The target is a bacterial protein containing a SnoaL-like domain. The site lies mostly on its N-terminal helices and neighbouring loops, where hydrophobic side chains sit among polar and charged ones.

Target sequence: MAGLNKEILRQANAAISAGDHEGFLSFCADDIVWSTVGGETLRGKEAVRAWMAGEYTKPPEFDVQEMIEDGDFVVAIGTIATEENGAKIANSYCDVWSVKNGRLAQLRAFVIKDSERSN

The starting design is a 78-residue minibinder: SSEGEKRRREERLVALLSQAHAYAEAGDFARADQYLQQHREEVARTPPEEREIHEFAGAQEGRQIERAREAHRRRQQQ

Predicted complex (target, then binder):
Amino acid sequence: MAGLNKEILRQANAAISAGDHEGFLSFCADDIVWSTVGGETLRGKEAVRAWMAGEYTKPPEFDVQEMIEDGDFVVAIGTIATEENGAKIANSYCDVWSVKNGRLAQLRAFVIKDSERSN
Amino acid sequence: SSEGEKRRREERLVALLSQAHAYAEAGDFARADQYLQQHREEVARTPPEEREIHEFAGAQEGRQIERAREAHRRRQQQ
């Protein structure tokens, strides 16, 4: 059966899918750390709010294929579409979340473009 | 009041939300609402110090079910 931390992450992801940014932020610790490995690190809810306002003007197209909970960690694995030059690009992702006191405390996101499949 | 009892309460409450979610995904909103009500009733019987997170999770599931209900209604209008 899914644990509470997996359920928290499932609901938080659903808020993102619905474009409900304040709903997502309500799951977050005040001092959340949101890192994309190889990219940005955002610290605190205000930084995340500002980032989502710029980057998630439409809900991202993503799928959660697997979710694994161990203690305070929840790992989500799946696919996410991004856009380059007007073309939709498929990526695989692995989000490693830590949960503290029922709040999302840290994300380390690994997002890797999938290989081209045409031709 | 052991750690095991707390874990069992959490599992029970999460299972109710999972059932509500599954029925809403299937378009059976009457059953989804019934599981949400059971969740609210079970939360009221938990120790007071544990209730806030479960009330929050229940409210969030309710919001998500309403979105699913509205999306289902729109598809029937197309």

From binder helix 1, Val14, Leu17 and His21 face the target's stretch from Ala2 to Arg10. Binder helix 3 runs past the target's Phe27 and Gln11 toward Ala18 and Asp20. Each mutant is built on and compared with the best design so far, called the template. All structures and binding effects here are computed predictions, not experimental findings.

## Mutant 1: R67A

In the model, R67A seems to hurt binding severely. Arg67, on binder helix 3, rests against target Ala18 and forms a salt bridge with target Asp20. Alanine has neither the reach nor the charge for this, and the mutant cannot be placed reliably on the target. The starting design probably depends on this anchor.

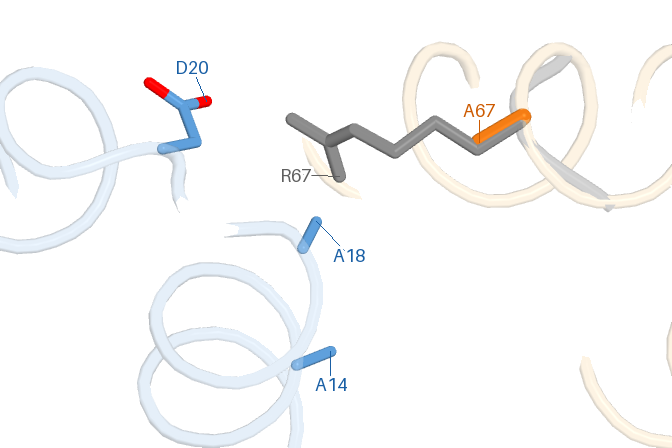
R67A overlaid on the template's pose, with the old side chain in gray, the new one in orange and target Ala14, Ala18 and Asp20 in blue. Only one of the repeated predictions is pictured each time, with dashes for its possible hydrogen bonds; the text follows the consensus of the predictions, so the two can differ.

## Mutant 2: Q60S

For the Q60S mutant, predicted affinity improves greatly. Gln60, in the middle of binder helix 3, lies against target Phe27. Serine keeps that contact and also touches and hydrogen bonds to target Gln11, suggesting that a short polar side chain fits better here.

The interface adjusts around it. Binder Glu52 gains a salt bridge to target Arg103, binder Ile53 reaches Phe27, and binder Glu61 gains a hydrogen bond to Gln11. Backbone-mediated bonds from binder Ala57 and Gln64 to Gln11 disappear, as does the bridge from binder Arg67 to target Asp20. This mutant becomes the template.

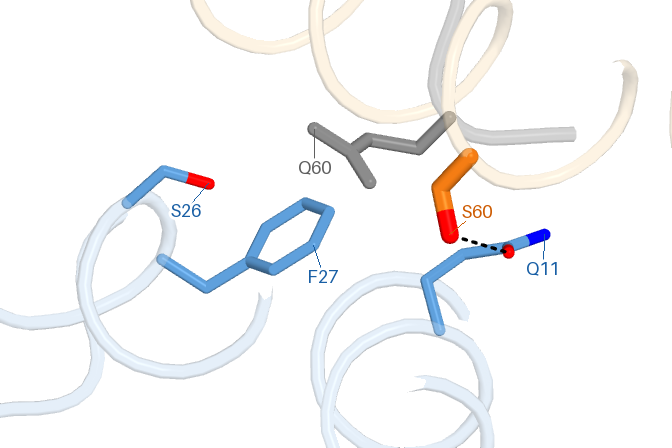
Q60S with target Gln11, Ser26 and Phe27.

## Mutant 3: L17I

Per the model, L17I probably lowers affinity for the target. At this helix 1 position, both leucine and isoleucine touch target Glu7, so the contacts do not explain the decline. The template keeps leucine.

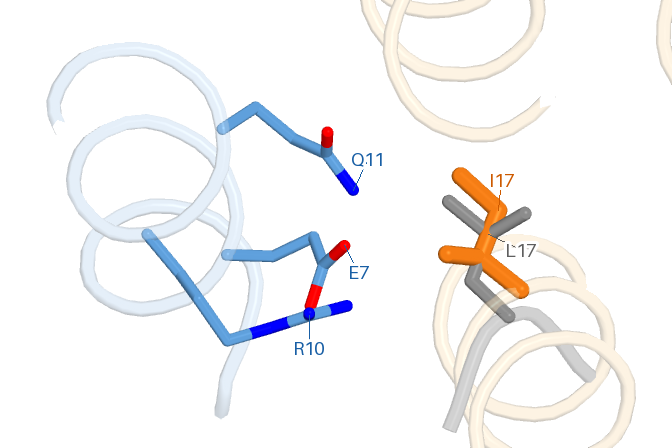
L17I beside target Glu7, Arg10 and Gln11.

## Mutant 4: V14Y/H54L/R63H

V14Y/H54L/R63H appears to do major harm to predicted binding. On binder helix 1, Val14 touches target Ala2, Leu4 and Glu7, and tyrosine trades Ala2 for Ile8. On helix 3, Leu54 gives up histidine's contact with target Leu4, while His63 loses the salt bridge that Arg63 makes with target Asp20. The bridge from binder Glu52 to target Arg103 also breaks, and no single substitution can be blamed.

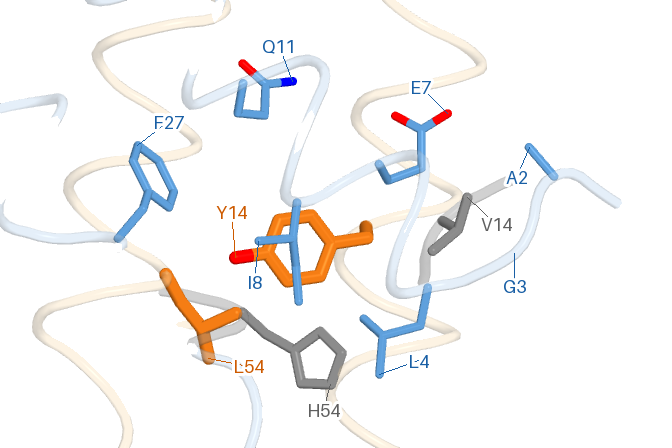
V14Y and H54L among target residues including Ala2, Leu4, Glu7 and Ile8.

## Mutant 5: H21W/S60Q/R67Y

With H21W/S60Q/R67Y, computed affinity declines sharply, and no dependable bound arrangement emerges. In the template, His21 hydrogen bonds to target Arg10, Ser60 bonds to target Gln11, and Arg67 touches target Ala18. Undoing the favorable Q60S plausibly contributes, but the new aromatic residues may also play a part.

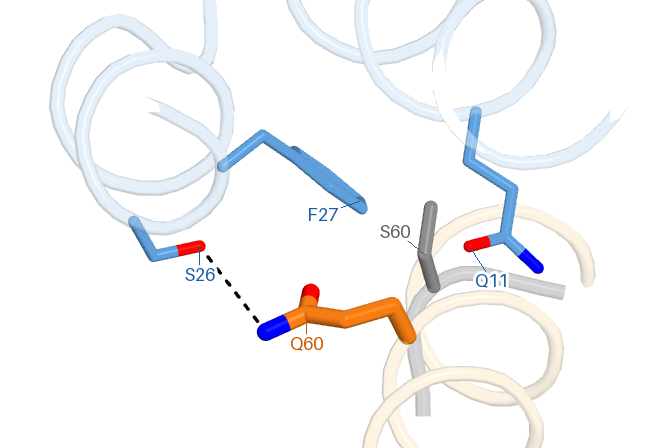
S60Q with target Gln11, Ser26 and Phe27.

## Mutant 6: R63T

The model indicates that R63T probably lowers affinity a great deal. Threonine is short and neutral, and it loses the salt bridge from binder Arg63 to target Asp20 without finding a lasting partner. Binder Arg67 pairs with Asp20 instead, while binder Ile53 leaves target Phe27 and meets target Leu4. It seems to matter which arginine supplies the bridge, perhaps because that affects how helix 3 sits.

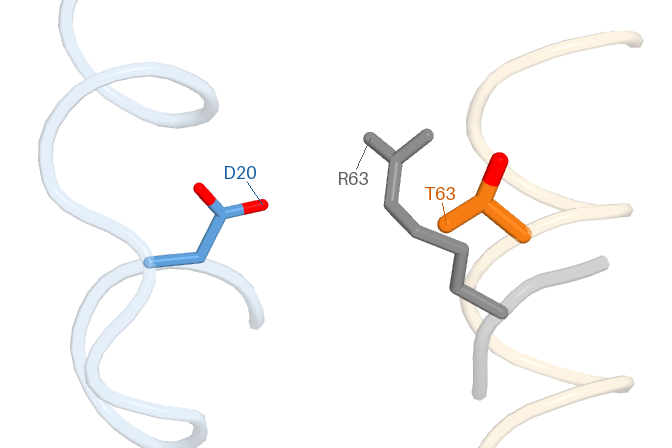
R63T opposite target Asp20.

## Mutant 7: E52A

E52A looks very damaging to modelled binding. Binder Glu52, early in helix 3, pairs with target Arg103. Alanine removes the negative charge, and the binder's placement becomes uncertain. Together with R63T, this suggests that helix 3 is held by a salt bridge toward each end of its binding face.

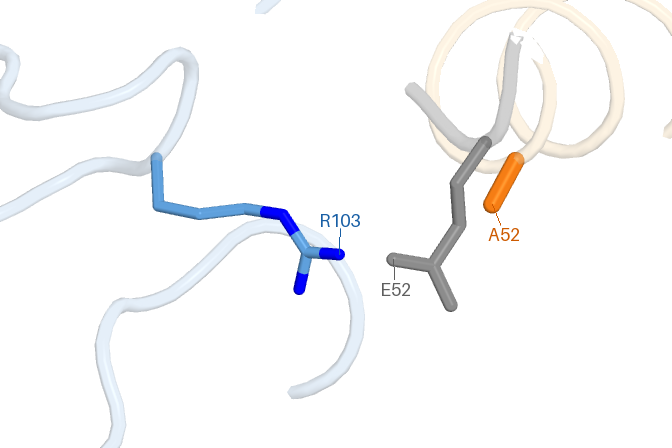
E52A overlaid on the template's pose, near target Arg103.

## Mutant 8: L17F/R63L/Q64N

For L17F/R63L/Q64N, predicted affinity falls steeply, with no trustworthy complex to inspect. The template's Leu17 touches target Glu7, its Arg63 pairs with target Asp20, and its Gln64 bonds to target Gln11 while resting on Ala14. Leucine cannot keep the salt bridge, which is a likely cost, although this mutant does not separate the three effects.

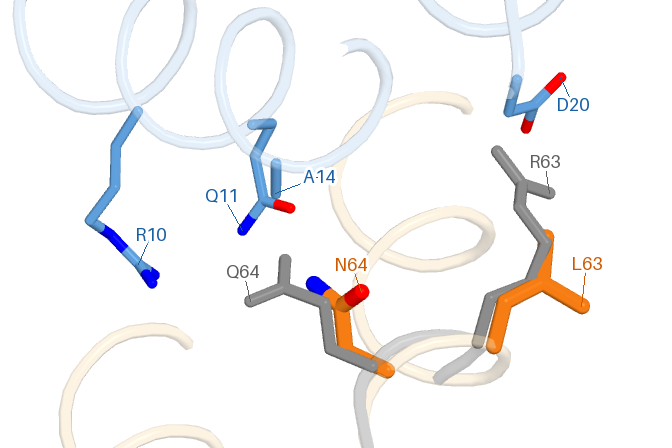
Q64N and R63L overlaid on the template's pose, with target Arg10, Gln11, Ala14 and Asp20.

## Mutant 9: L17F

According to the model, L17F alone probably weakens affinity drastically. Binder Leu17 lies against target Glu7, and with phenylalanine there the binder has no clear docking position. The rigid ring may fit poorly in the available space. This substitution could account for the previous result, though that does not make the other two harmless.

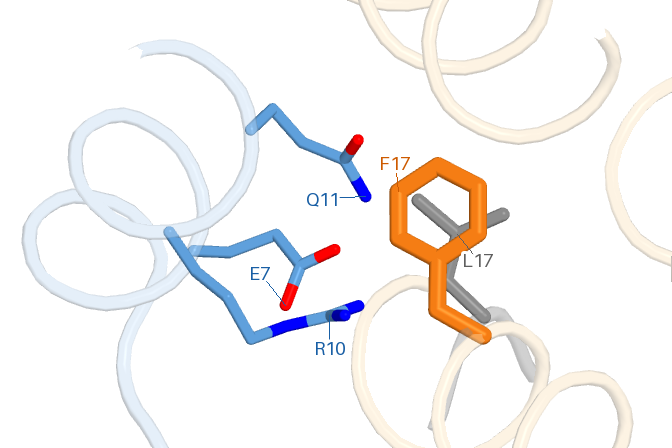
L17F overlaid on the template's pose, beside target Glu7, Arg10 and Gln11.

## Mutant 10: L17K/A57M/R67V

L17K/A57M/R67V seems to hurt predicted binding. Binder Lys17 adds a salt bridge to target Glu7 and a hydrogen bond to Gln11, but sits near the target's like-charged Arg10. Where binder Ala57 only grazes target Gln11 and Phe27, methionine spreads over Leu4, Glu7, Ile8 and Gln11.

Meanwhile, binder Val67 no longer reaches target Ala18, binder Glu52 loses its salt bridge, and binder Ile53 leaves target Ile8 and Phe27. New contacts can evidently come at the expense of more useful ones.

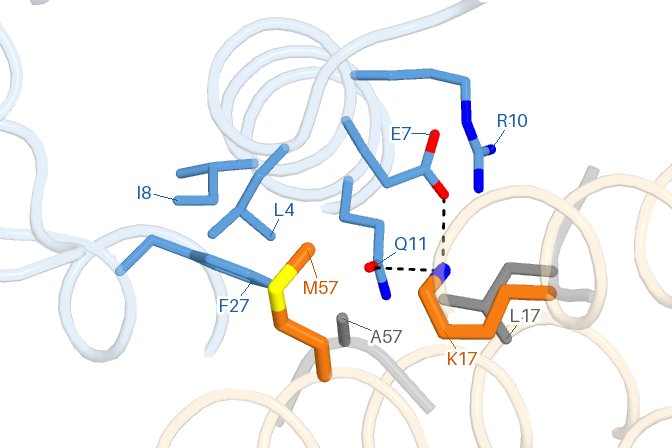
A57M and L17K with target Leu4, Glu7, Ile8, Arg10, Gln11 and Phe27.

## Mutant 11: I53S

For the I53S mutant, modelled affinity drops markedly. Binder Ile53 nestles among target Ile8, Phe27, Gly102 and Arg103, whereas serine merely brushes Leu4, Asn101 and Gly102. The salt bridges made by binder Glu52 and Arg63 vanish too, so hydrophobic bulk here probably helps seat the whole helix.

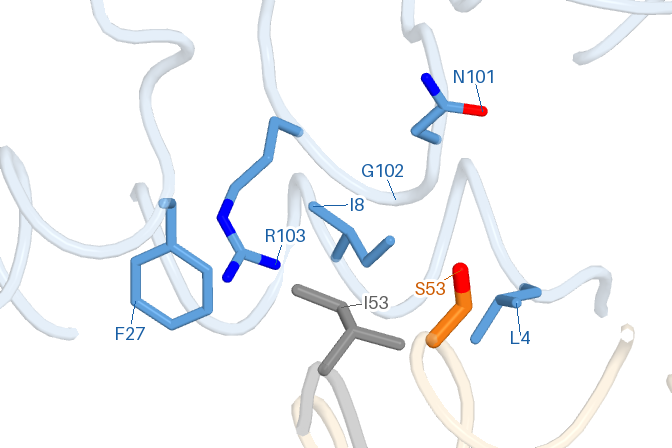
I53S among target Leu4, Ile8, Phe27, Asn101, Gly102 and Arg103.

## Mutant 12: V14E/E52D/S60F

Per the model, V14E/E52D/S60F probably reduces affinity greatly, and the bound geometry is unresolved. On the binder, Glu14 brings charge to a position that touches target Leu4, Asp52 shortens the reach toward target Arg103, and Phe60 replaces serine's hydrogen bond to target Gln11 with a bulky ring. Any of these could be responsible.

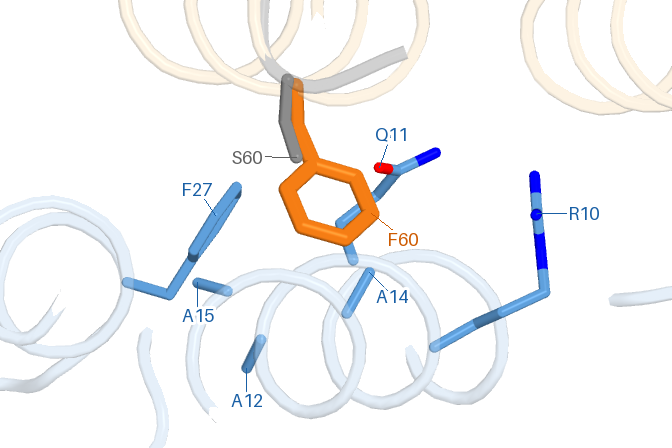
S60F overlaid on the template's pose, with target residues including Gln11, Ala14 and Phe27.

## Mutant 13: E11G/V14T/I53A

E11G/V14T/I53A appears to impair computed binding badly, leaving no convincing complex. In the template, Glu11 touches target Met1, while Val14 and Ile53 provide nonpolar packing. Glycine tends to destabilize helices, threonine adds polarity and alanine removes bulk. Harm from trimming position 53 would agree with I53S, but its share is unknown.

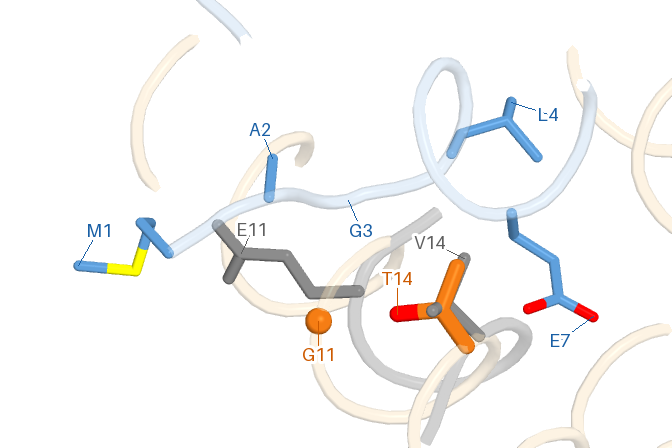
V14T and E11G beside target Met1, Ala2, Gly3, Leu4 and Glu7.

## Mutant 14: S18E/F56L/A57I

With S18E/F56L/A57I, predicted affinity improves. Binder Ile57 fits against target Ile8, Gln11 and Phe27, where alanine made only glancing contact. Binder Leu56 keeps target Phe27 but gives up phenylalanine's contacts with Ser26 and Arg103. On helix 1, Glu18 replaces a serine with no regular partner and sits near the like-charged target Glu7, which binder Leu17 no longer touches.

Fuller hydrophobic packing at position 57 is a plausible cause, though it is never tested alone. Unlike the mutant containing Met57, this one preserves the binder's Glu52 bridge and its Ile53 contacts with target Ile8 and Phe27. All three substitutions join Q60S in the template.

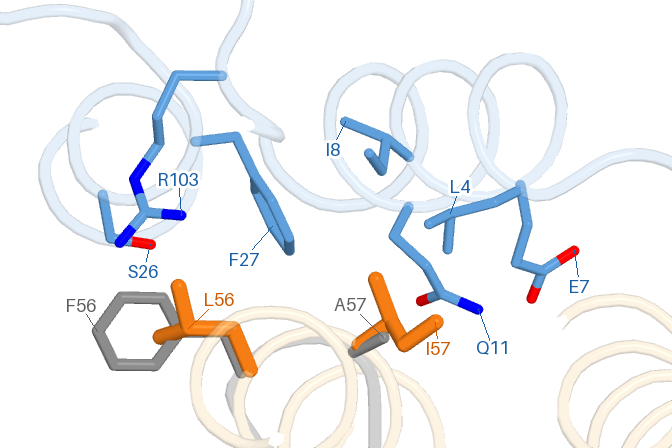
F56L and A57I with target residues including Ile8, Gln11, Ser26, Phe27 and Arg103.

## Mutant 15: E61M

By the model's estimate, E61M probably leaves affinity about unchanged. Binder Glu61 forms a salt bridge with target Arg10 and hydrogen bonds to Gln11, though it lies near the target's negative Glu7. With methionine, the binder docks differently, and this residue meets target Phe110 and Ile112. The tie therefore says little about the glutamate's value at the original site, and the template retains it.

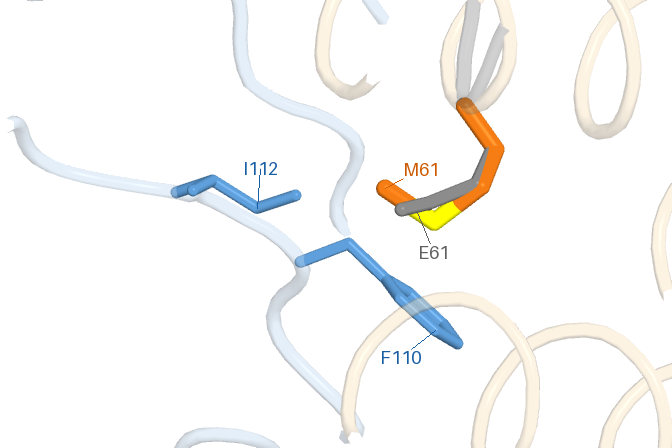
E61M with target Phe110 and Ile112, the template overlaid on the mutant's pose.

## Mutant 16: H21D/A59R/H72A

H21D/A59R/H72A seems to matter little for predicted binding. Binder Asp21 replaces histidine's hydrogen bond to target Arg10 with a salt bridge and close packing, possibly an even trade. Binder positions 59 and 72 make no sustained target contact before or after. These substitutions are not carried forward.

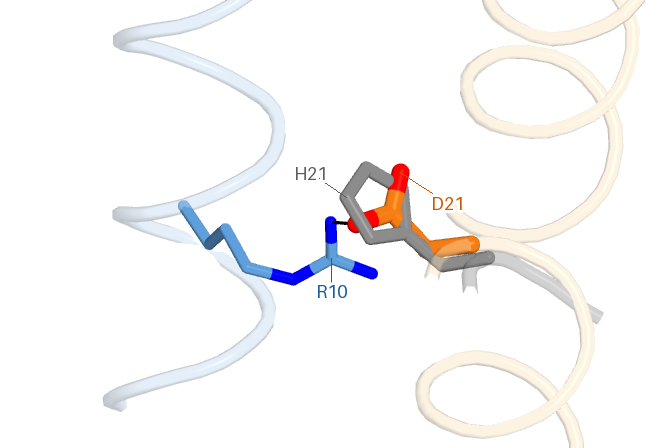
H21D opposite target Arg10.

## Mutant 17: E52W/I53E/R67L

For E52W/I53E/R67L, expected affinity declines steeply, and the model cannot settle on a complex. Binder Trp52 cannot form the salt bridge to target Arg103, binder Glu53 brings charge where isoleucine meets target Ile8 and Phe27, and binder Leu67 changes the side chain beside target Ala18. Earlier single substitutions make the first two the likelier causes.

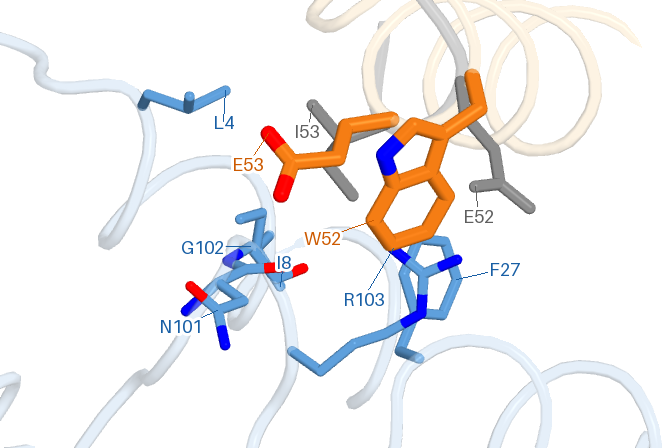
I53E and E52W overlaid on the template's pose, with target residues including Ile8, Phe27 and Arg103.

## Mutant 18: E52F

Per the model, E52F probably lowers affinity. Binder Phe52 lies against target Arg103 in place of glutamate's salt bridge. An aromatic ring can associate with arginine, but here that appears to fall short of a charge pair, even with added packing from binder His21 on target Arg10 and binder Ile53 on target Leu4.

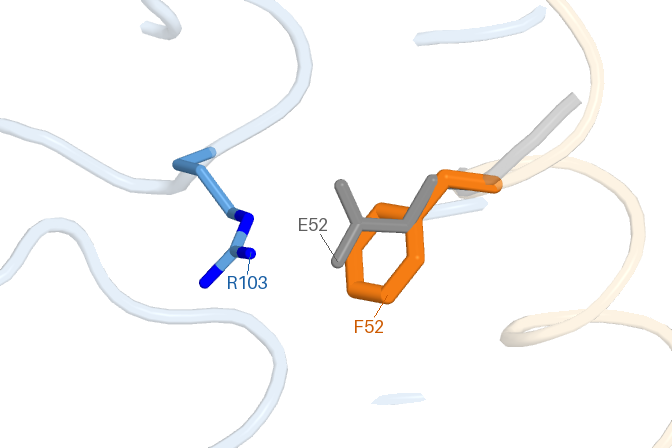
E52F beside target Arg103.

## Mutant 19: V14F/S60M/R63H

V14F/S60M/R63H seems to hurt modelled binding severely, and no reliable binding mode appears. Binder positions 14 and 60 grow larger where compact residues had met target Leu4 and Gln11, respectively. At position 63, a mostly neutral histidine replaces the arginine paired with target Asp20. Crowding and lost charge are both reasonable explanations.

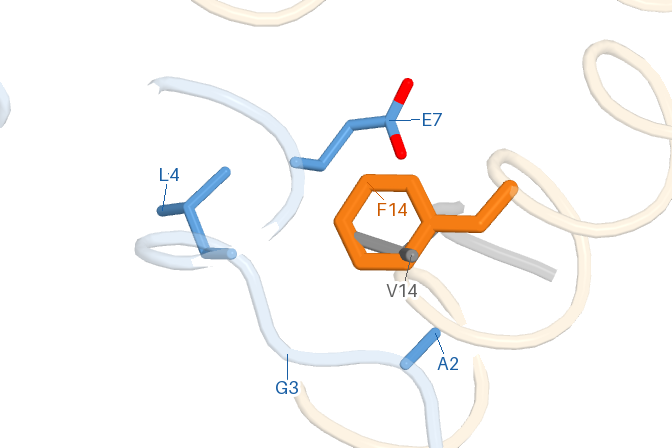
V14F with target Ala2, Gly3, Leu4 and Glu7.

## What the target wants from a binder

The best design in the series is mutant 14, which carries S18E/F56L/A57I/Q60S and is predicted to bind far better than the start, with a confidently modelled interface.

Its sequence is: SSEGEKRRREERLVALLEQAHAYAEAGDFARADQYLQQHREEVARTPPEEREIHELIGASEGRQIERAREAHRRRQQQ

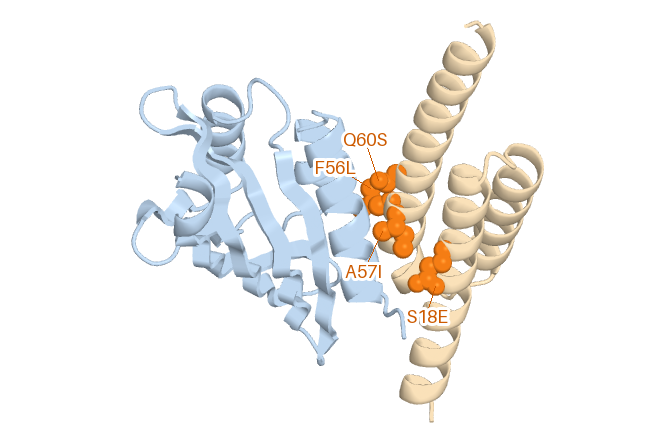
The whole final complex, with the target in pale blue, the binder in pale orange and side chains that differ from the start as orange spheres.

The predictions favor a helix that covers target Ile8 and Phe27 with aliphatic side chains. Binder Ile53 has the most direct support, while Leu56 and Ile57 are supported only as a group with Glu18. Next to them, a small polar Ser60 joins binder Glu61 and Gln64 in hydrogen bonding to target Gln11.

Complementary charges are favored on either side of this patch: binder Glu52 for target Arg103, and binder Arg63 for target Asp20. Binder Arg67 matters in the starting design and still rests on target Ala18. On helix 1, the predictions support Leu17 and, less directly, a compact Val14, while position 21 appears to accept either histidine or aspartate opposite target Arg10.

The predictions argue against neutralizing binder positions 52 or 63, making 53 small or polar, and putting isoleucine or phenylalanine at 17. Large side chains at 14 and 60 also fare poorly, though mostly in combination with other substitutions. Added contacts look most useful when they leave the central packing and both flanking salt bridges intact.